# Changing a minibinder against a flagellin N-terminal domain protein

The target was a flagellin N-terminal domain-containing protein from unclassified Candidatus Melainabacteria.

Target sequence: MAVQTQTKRYRETAEESGKGRQLSGLFSIISNNLLLATEVLSTDCKVKTVSELESLSRKARILAKELASNTCNLRHEDLVEKISLLKNKMLSLVEDLTNELAKLDASKNSNQRVIEDIILAKRLLRDSQRGLVTIKD

Starting binder: RKRRKLKIAMLLNRLYLNMFEKYYGDDDADELFEDFASFIEFFNKKDVDLDEAEDILADYDDDDPEEAVKRLVKMREEDKRQ

Predicted complex (target, then binder):
């Protein structure tokens, strides 16, 4: 009884753990990309944008830890909702950075390093979005 | 040195994304993901040869991310032998 129960739970956990481990790694990468974007922009952009990137990075890290846990109770509905929130916030941040680039491009006072930093931060956000698009269903 | 390590971290994140796109949901790929995670731990704890890491990460075929991981693991094993 105990061995059979453990085997059944192990088998189900192993199948979910394969996707869970891979998803955990994905959200760790997303957290890292967001943290790198924060570092790149820390002296160049509005405090609010940097703060939102940091907050989003923490949310992605928490999700990665939840998915790595052997006792994870995260339901599919909860994961879909968390992914949707991340997607929406990333879209908003990309829009904010795109608007900032447009303002700098229109200004003769543009700092080339700030422009490059914003482009790099946008790339980090788009890479993160790329990973989320791969998750079907 | 810090800026260089940031560039390489971005390339490592991109390598993971290439792995994820090709193998997400594939149980046969578990060893690949474990090898990558092991290299990340090594990269974060050791003074890694940044030139060699960048060469591997810049030159691999996006459709063959497992080859890049194999080269990174080999780099780690060569460091252990010293």
């Amino acid at each position: 009884m105990a061995v059979q129960t453990q085997t059944k739970r192990y088998r189900e956990t192993a199948e979910e753990s394969g996707k869970g481990r891979q998803l955990s790694g994905l959200f760790s990468i997303i957290s890292n990309n967001l943290l790198l974007a924060t570092e790149v922009l820390s002296t160049d952009c509005k405090v609010k944008t940097v703060s939102e990137l940091e907050s989003l990075s923490r949310k992605a890290r928490i999700l990665a830890k939840e998915l790595a846990s052997n006792t994870c109770n995260l339901r599919h509905e909860d994961l879909v909702e968390k992914i949707s929130l991340l997607k929406n916030k990333m879209l908003s941040l990309v829009e904010d950075l795109t608007n900032e680039l447009a303002k700098l491009d229109a200004s003769k006072n543009s700092n080339q390093r700030v422009i490059e930093d914003i482009i790099l931060a946008k790339r980090l956000l788009r890479d993160s979005q790329r990973g989320l698009v791969t998750i079907k269903d | 040195r810090k800026r260089r390590k940031l560039k390489i971290a971005m390339l490592l994140n991109r390598l993971y994304l290439n792995m994820f796109e090709k193998y997400y949901g594939d149980d046969d790929a578990d060893e690949l993901f474990e090898d990558f995670a092991s290299f990340i731990e090594f990269f974060n704890k050791k003074d890694v040869d940044l030139d060699e890491a960048e060469d591997i990460l810049a030159d691999y075929d996006d459709d063959d991310p497992e080859e890049a991981v194999k080269r990174l693991v080999k780099m780690r094993e060569e460091d252990k032998r010293q």

Every structure and every gain, loss or tie described here is a computed estimate, not a measurement.

Round 1. The binder received Met10Trp, Leu17His, Asn18Trp and Asp26Asn. In its first helix, Met10 had packed against target Leu120 and Leu124, Leu17 had met target Asp127, and Asn18 had hydrogen-bonded to target Arg130; loop residue Asp26 grazed target Gln22. The variant ranked lower than the starting design, which remained the reference. Trp10 added a hydrogen bond to target Asp127, but Trp18 found no lasting partner and binder Asn13 lost its bond to target Asn33. The added bulk may have disturbed the helix's fit.

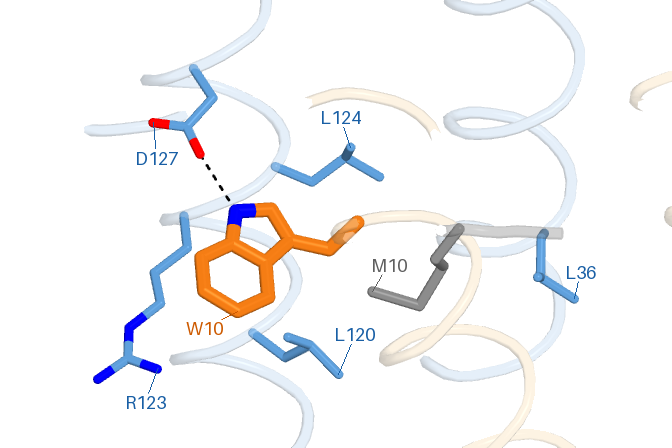
Met10Trp near target Leu120, Arg123, Leu124 and Asp127, with the old side chain gray, the new one orange and the target's residues blue. In every panel, a dashed line is a polar contact in that particular model; the description keeps to bonds found in a majority of the models.

Round 2. Next came Arg3Lys, Tyr16Lys, Glu21Tyr and Tyr24Trp. Arg3 and Glu21 had formed salt bridges with target Asp117 and Arg130, respectively. Tyr16 had covered target Gly25, Leu26 and Ile29, and Tyr24 target Lys19, Gln22 and Leu23. The predicted effect was strongly negative. The binder shifted, Lys16 retained only target Ile29, and Tyr21 could not form a salt bridge. Either loss could have contributed, whereas Lys3 and Trp24 kept their predecessors' partners.

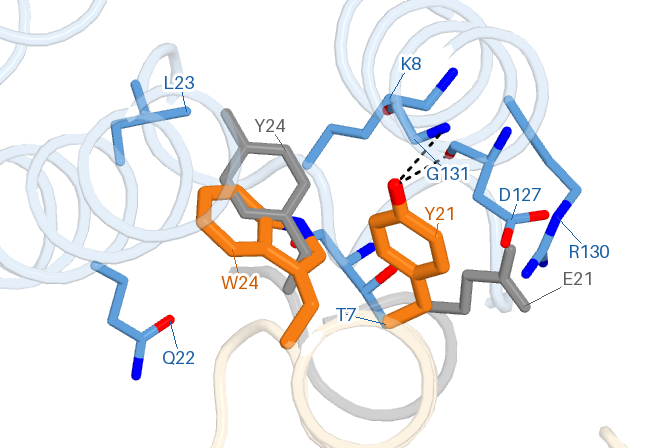
Tyr24Trp and Glu21Tyr with target Gln22, Leu23 and Arg130.

Round 3. Leu6Ser, Met10Arg, Tyr16Lys and Phe33Met altered residues resting on target Leu36, Leu120/Leu124, Gly25/Leu26/Ile29 and Gln22, respectively. This design was predicted to bind worse. Arg10 still reached both target leucines, but Ser6 only brushed its partner, Lys16 again covered less, and Met33 came away. Trading greasy surface for polar groups probably suited this largely nonpolar face poorly.

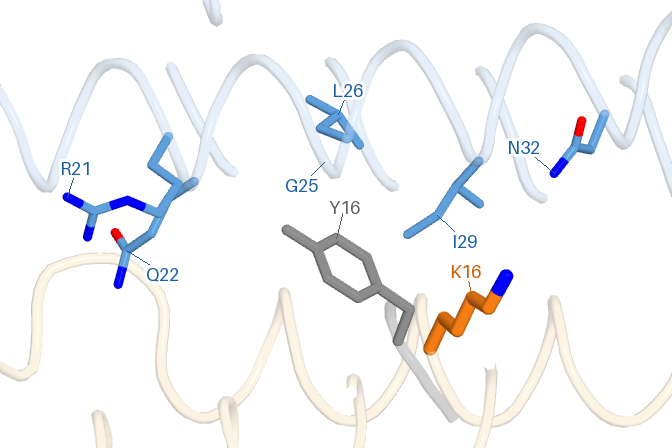
Tyr16Lys beside target Gly25, Leu26 and Ile29.

Round 4. Phe20Arg alone replaced a ring nestled among target Gln22, Leu23, Leu26, Thr134 and Ile135. It was predicted to impair binding severely. Arg20 hydrogen-bonded to target Thr134 but left both leucines, and the binder moved. Polar bonds at the rim apparently could not repay the loss of a hydrophobic side chain in this pocket.

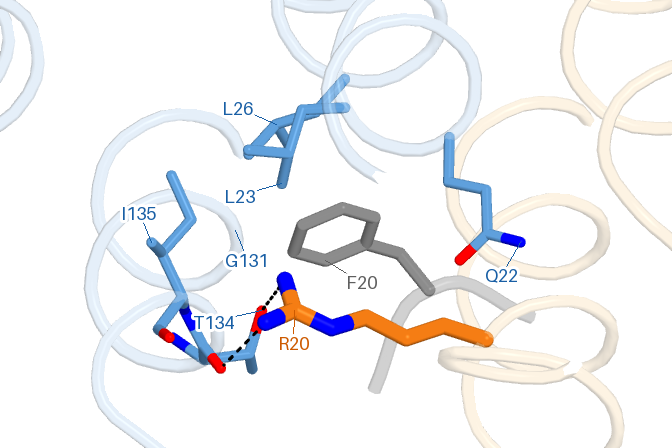
Phe20Arg among target Gln22, Leu23, Leu26, Thr134 and Ile135.

Round 5. Asn13Ser shortened a first-helix residue that had packed against target Ile29 and Asn33 and hydrogen-bonded to the latter. The design ranked higher and became the reference. Ser13 kept only target Ile29, while binder Leu6 gained target Leu120. A smaller side chain may have let the helix settle, although the contacts do not clearly explain the gain.

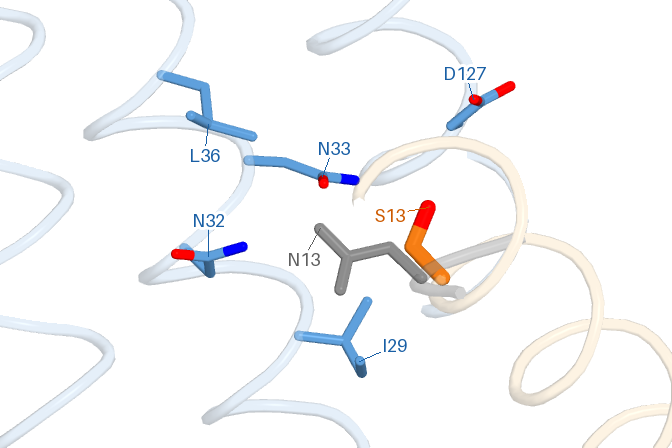
Asn13Ser next to target Ile29, Asn32 and Asn33.

Round 6. Arg1Tyr, Ser13Ile, Arg14Tyr and Asn18Glu were tried together. Arg1 had no stable partner, Ser13 touched target Ile29, Arg14 formed a salt bridge with target Asp127, and Asn18 bonded to target Arg130. The variant ranked far lower. It could not be placed reliably on the target, so its contacts were unknown. Crowding at position 13 and removal of the charge at 14 were plausible, untested causes.

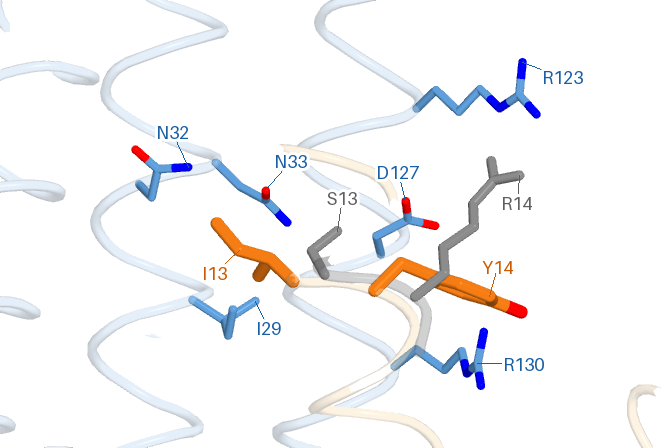
Arg14Tyr and Ser13Ile, overlaid on the earlier design's pose, near target Ile29, Asn33, Arg123 and Asp127.

Round 7. This round combined Leu6Ile, Met10Ala, Ser13Asn and Glu31Asp. Leu6 had contacted target Leu36 and Leu120, Met10 target Leu120, Arg123 and Leu124, and Ser13 target Ile29; Glu31 made no regular contact. The predicted effect was positive, and all four changes entered the reference. Ile6 lay against target Leu36 and Val40, Ala10 against Leu124, and the restored Asn13 bonded to target Asn32 and Asn33. Binder Ala9, Leu17 and Ile40 also gained packing. Trimming position 10 may have made room for a snugger fit, but no change was isolated.

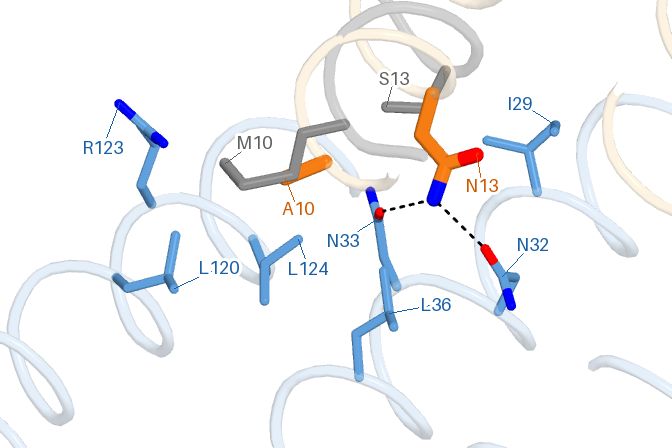
Ser13Asn and Met10Ala with target Ile29, Asn32, Asn33 and Leu124.

Round 8. Asn13Leu exchanged the amide bonded to target Asn32 and Asn33 for a hydrocarbon of similar size. The binder was predicted to bind much worse. Leu13 touched target Ile29 and Asp127 and made neither hydrogen bond. Since serine had done well without those bonds, the likelier problem was a branched, greasy group in tight, partly polar surroundings.

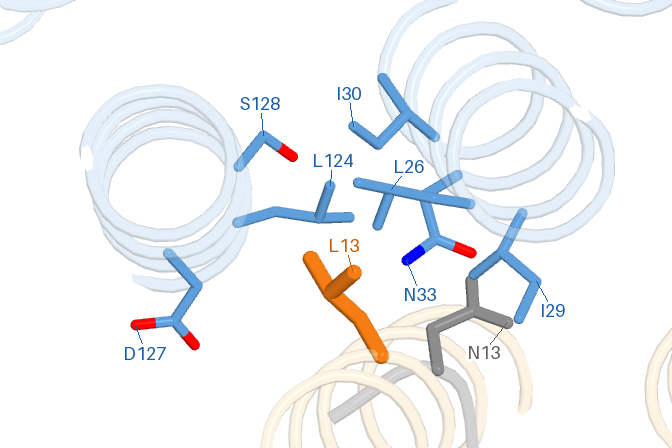
Asn13Leu among target Ile29, Asn33 and Asp127.

Round 9. The changes were Arg3Phe, Arg14Gly, Tyr16Ala and Glu21Leu. Arg3, Arg14 and Glu21 had formed salt bridges with target Asp117, Asp127 and Arg130, respectively, while Tyr16 lay over target Gly25 and Ile29. The set ranked much lower. Those bridges vanished, Gly14 lost contact, and Ala16 kept only target Ile29. Glycine may also have destabilized the binder's helix, so several explanations were possible.

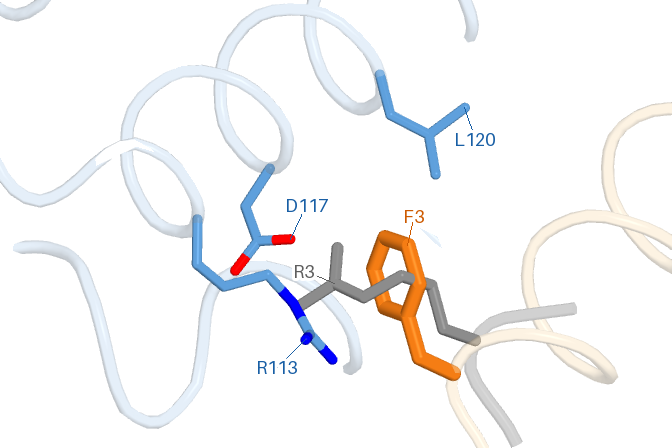
Arg3Phe near target Arg113, Asp117 and Leu120.

Round 10. Lys7Tyr, Ala10Tyr, Arg14Tyr and Asp27Tyr added aromatic rings. Lys7 had skimmed target Leu120, Ala10 sat on target Leu124, Arg14 paired with target Asp127, and Asp27 lay near the like-charged target Glu16. Together they were predicted to impair binding greatly. Tyr10 reached target Arg123 and Leu124, and Tyr27 target Glu15, but Tyr7 and Tyr14 contributed little contact. Bulk at 10 and the missing salt bridge at 14 were reasonable suspects.

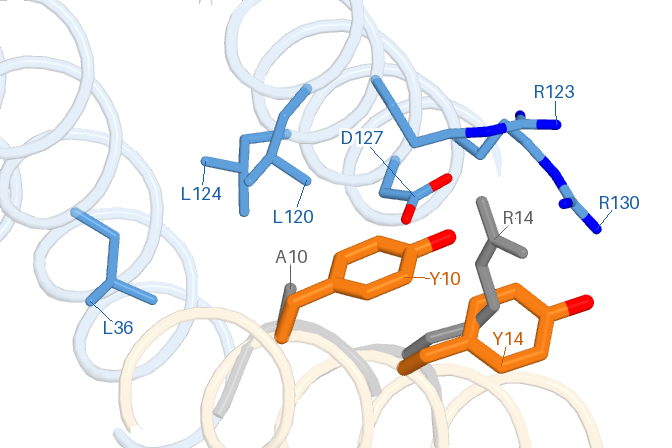
Ala10Tyr and Arg14Tyr facing target Arg123, Leu124 and Asp127.

Round 11. Arg1Met accompanied Asp27Glu, Ala37Lys and Asn44Met in the binder's second helix. Arg1 and Ala37 had no consistent partners, Asp27 was close to target Glu16, and Asn44 just reached target Asn32. The combination was predicted to improve binding and became the reference. Both methionines settled on target Leu36, Lys37 lay over target Gly25, and Glu27 was no longer beside target Glu16. Binder Asp30 also regained a salt bridge to target Arg21. Wider nonpolar coverage and less repulsion may both have helped.

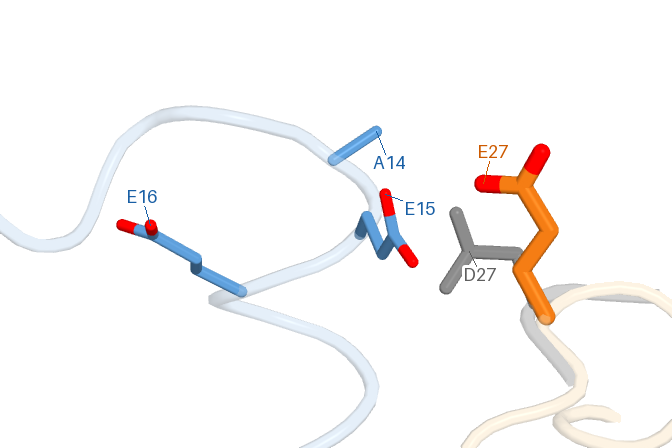
Asp27Glu near target Ala14, Glu15 and Glu16.

Round 12. Glu21Asp, Tyr23Phe, Phe33Ala and Ile40Thr came next. Glu21 had paired with target Arg130, Tyr23 and Phe33 had touched target Gln22, the former lightly, and Ile40 had met target Ile29. The predicted effect was roughly neutral, and the reference stayed. Asp21 bonded to target Thr134 instead, Ala33 met target Gly25, and Thr40 lost contact. The old interactions were perhaps dispensable, or offset by binder Tyr16 regaining target Leu26.

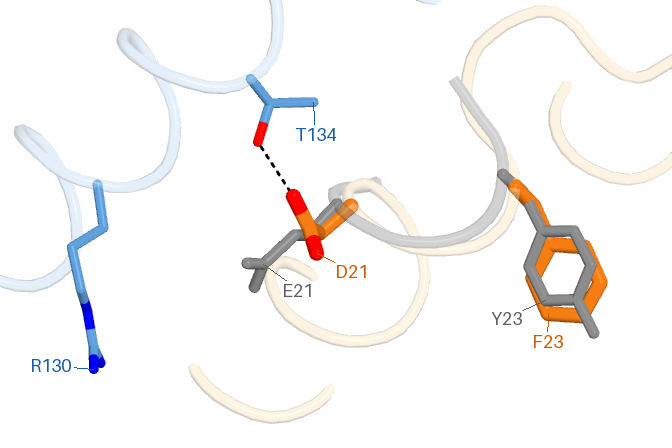
Glu21Asp and Tyr23Phe, shown with target Arg130 and Thr134.

Round 13. The binder took Ile6Val, Asp26Pro, Asp30His and Phe33Leu. Ile6 had packed on target Leu36, Glu39 and Val40. The others all contacted target Gln22, Asp26 through its backbone, and Asp30 also paired with target Arg21. The result ranked lower. Val6 traded target Glu39 for Leu120, Pro26 kept the backbone bond, and His30 packed without the aspartate's polar links. Losing those links may have mattered, though the contacts singled out no cause.

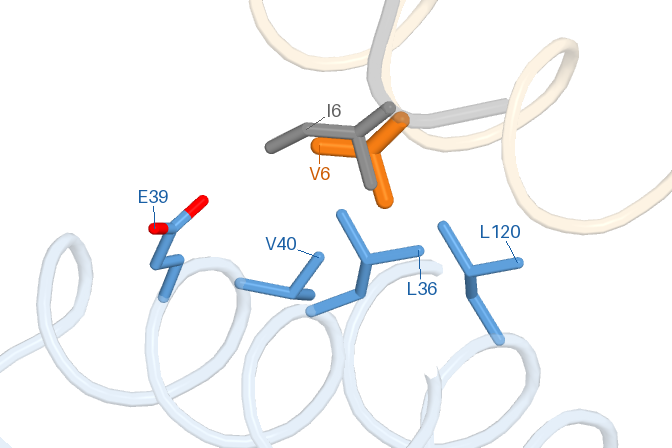
Ile6Val among target Leu36, Glu39, Val40 and Leu120.

Round 14. Phe33Leu was then tested alone, at the second-helix position resting on target Gln22. It ranked about level with the reference and was not kept. Leu33 preserved the contact, suggesting that the ring was unnecessary and that the previous setback involved the other changes. The salt bridge from binder Asp30 to target Arg21 also disappeared, so it did not seem essential.

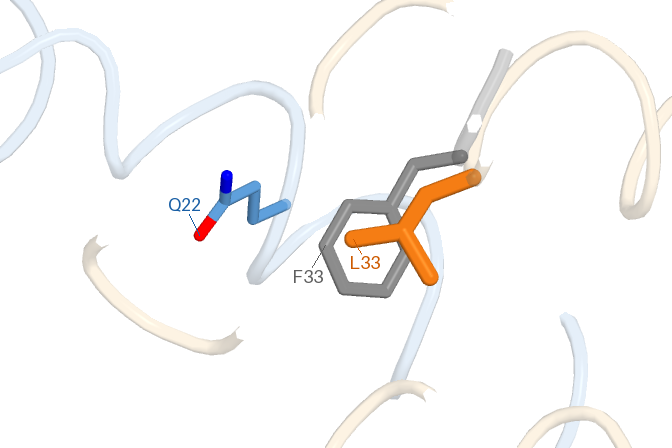
Phe33Leu beside target Gln22.

Round 15. Arg3Phe, Phe20Met, Tyr24Gly and Glu34Gln were combined. Arg3 had paired with target Glu116 and Asp117, Phe20 filled the pocket by target Leu26 and Ile135, Tyr24 covered target Lys19, Gln22 and Leu23, and Glu34 had no firm partner. Predicted binding was essentially unchanged, so the reference stood. Met20 held target Gln22 and Leu26, while Gly24 kept almost nothing. New packing by Phe3 on target Val40 and Leu120, and by Gln34 on target Arg21, may have compensated.

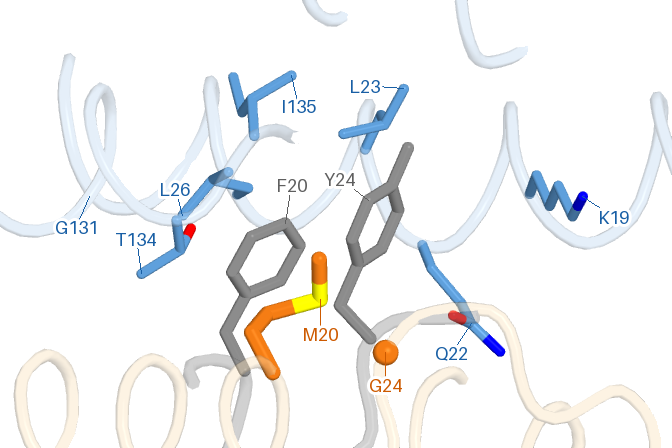
Phe20Met and Tyr24Gly with target Lys19, Gln22, Leu23 and Leu26.

Round 16. Tyr16Arg, Tyr24Ser, Phe33Leu and Lys37Pro changed residues lining the target's stretch from Lys19 to Ile29, with both Tyr16 and Lys37 over Gly25. The design was predicted to bind far worse. Arg16 touched only target Ile29, Ser24 grazed target Gln22, and Leu33 and Pro37 lost contact. Uncovering target Gly25 and putting proline inside a helix were likely costs, given that earlier changes at 24 and 33 had been tolerated.

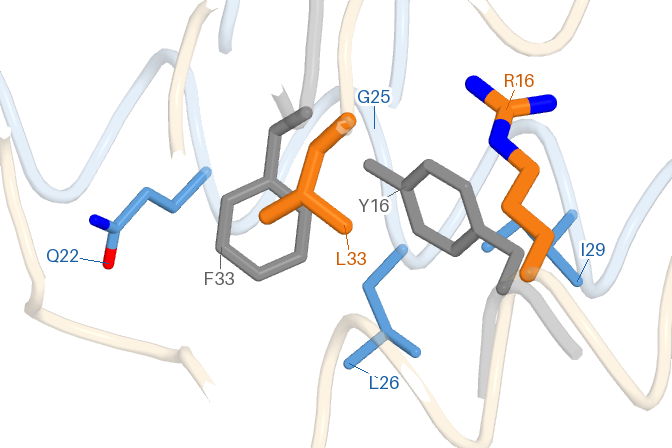
Tyr16Arg and Phe33Leu near target Gln22, Gly25, Leu26 and Ile29.

Round 17. Ala9Lys, Asn18Asp, Phe20Tyr and Phe33Trp replaced residues contacting target Leu36, Arg130, the Leu26/Ile135 pocket and Gln22, respectively. The predicted effect was sharply negative. Although Asp18 gained a salt bridge to target Arg130, Tyr20 lost target Ile135 and Trp33 hardly met its partner. A hydroxyl in the pocket or a charge against target Leu36 might have been responsible.

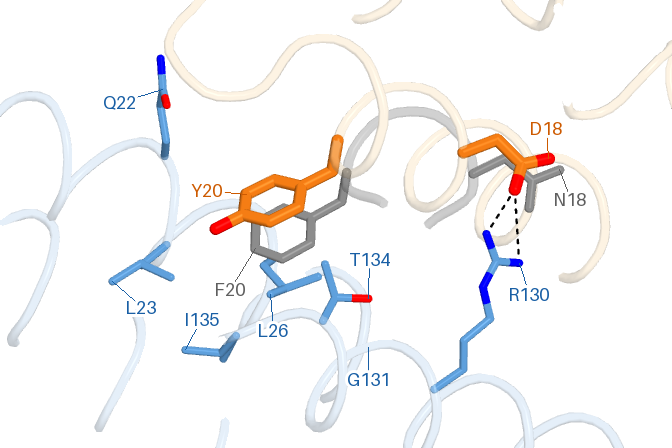
Phe20Tyr and Asn18Asp with target Leu26, Arg130, Thr134 and Ile135.

The best design was the reference from round 11, which ranked far higher than the start and had a confidently modelled interface. It carried Arg1Met, Leu6Ile, Met10Ala, Asp27Glu, Glu31Asp, Ala37Lys and Asn44Met, with position 13 back at asparagine.

Final binder: MKRRKIKIAALLNRLYLNMFEKYYGDEDADDLFEDFKSFIEFFMKKDVDLDEAEDILADYDDDDPEEAVKRLVKMREEDKRQ

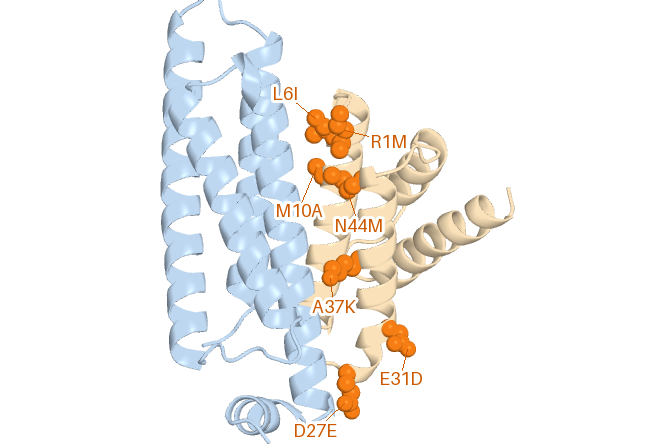
The final complex, with the target pale blue, the binder pale orange and side chains that differ from the start as orange spheres.

For this target, the predictions favored an interface carried mainly by the binder's first helix. Single changes gave the clearest lessons. Position 20 needed a hydrophobic side chain by target Leu26, with phenylalanine retained and methionine tolerated in combination. Position 13 needed a small polar one, asparagine or serine, by target Ile29 and Asn33. Position 33 accepted leucine as readily as phenylalanine.

Grouped changes gave less certain support to a small residue at binder position 10, arginine at 14 opposite target Asp127, tyrosine at 16 over target Gly25 and Ile29, and nonpolar side chains at 1, 6 and 44 around target Leu36. The salt bridges from binder positions 3 and 21 looked negotiable. The predictions argued most directly against arginine at 20 and leucine at 13, and more tentatively against bulk at 10, replacing Arg14 or Tyr16, and proline within the second helix.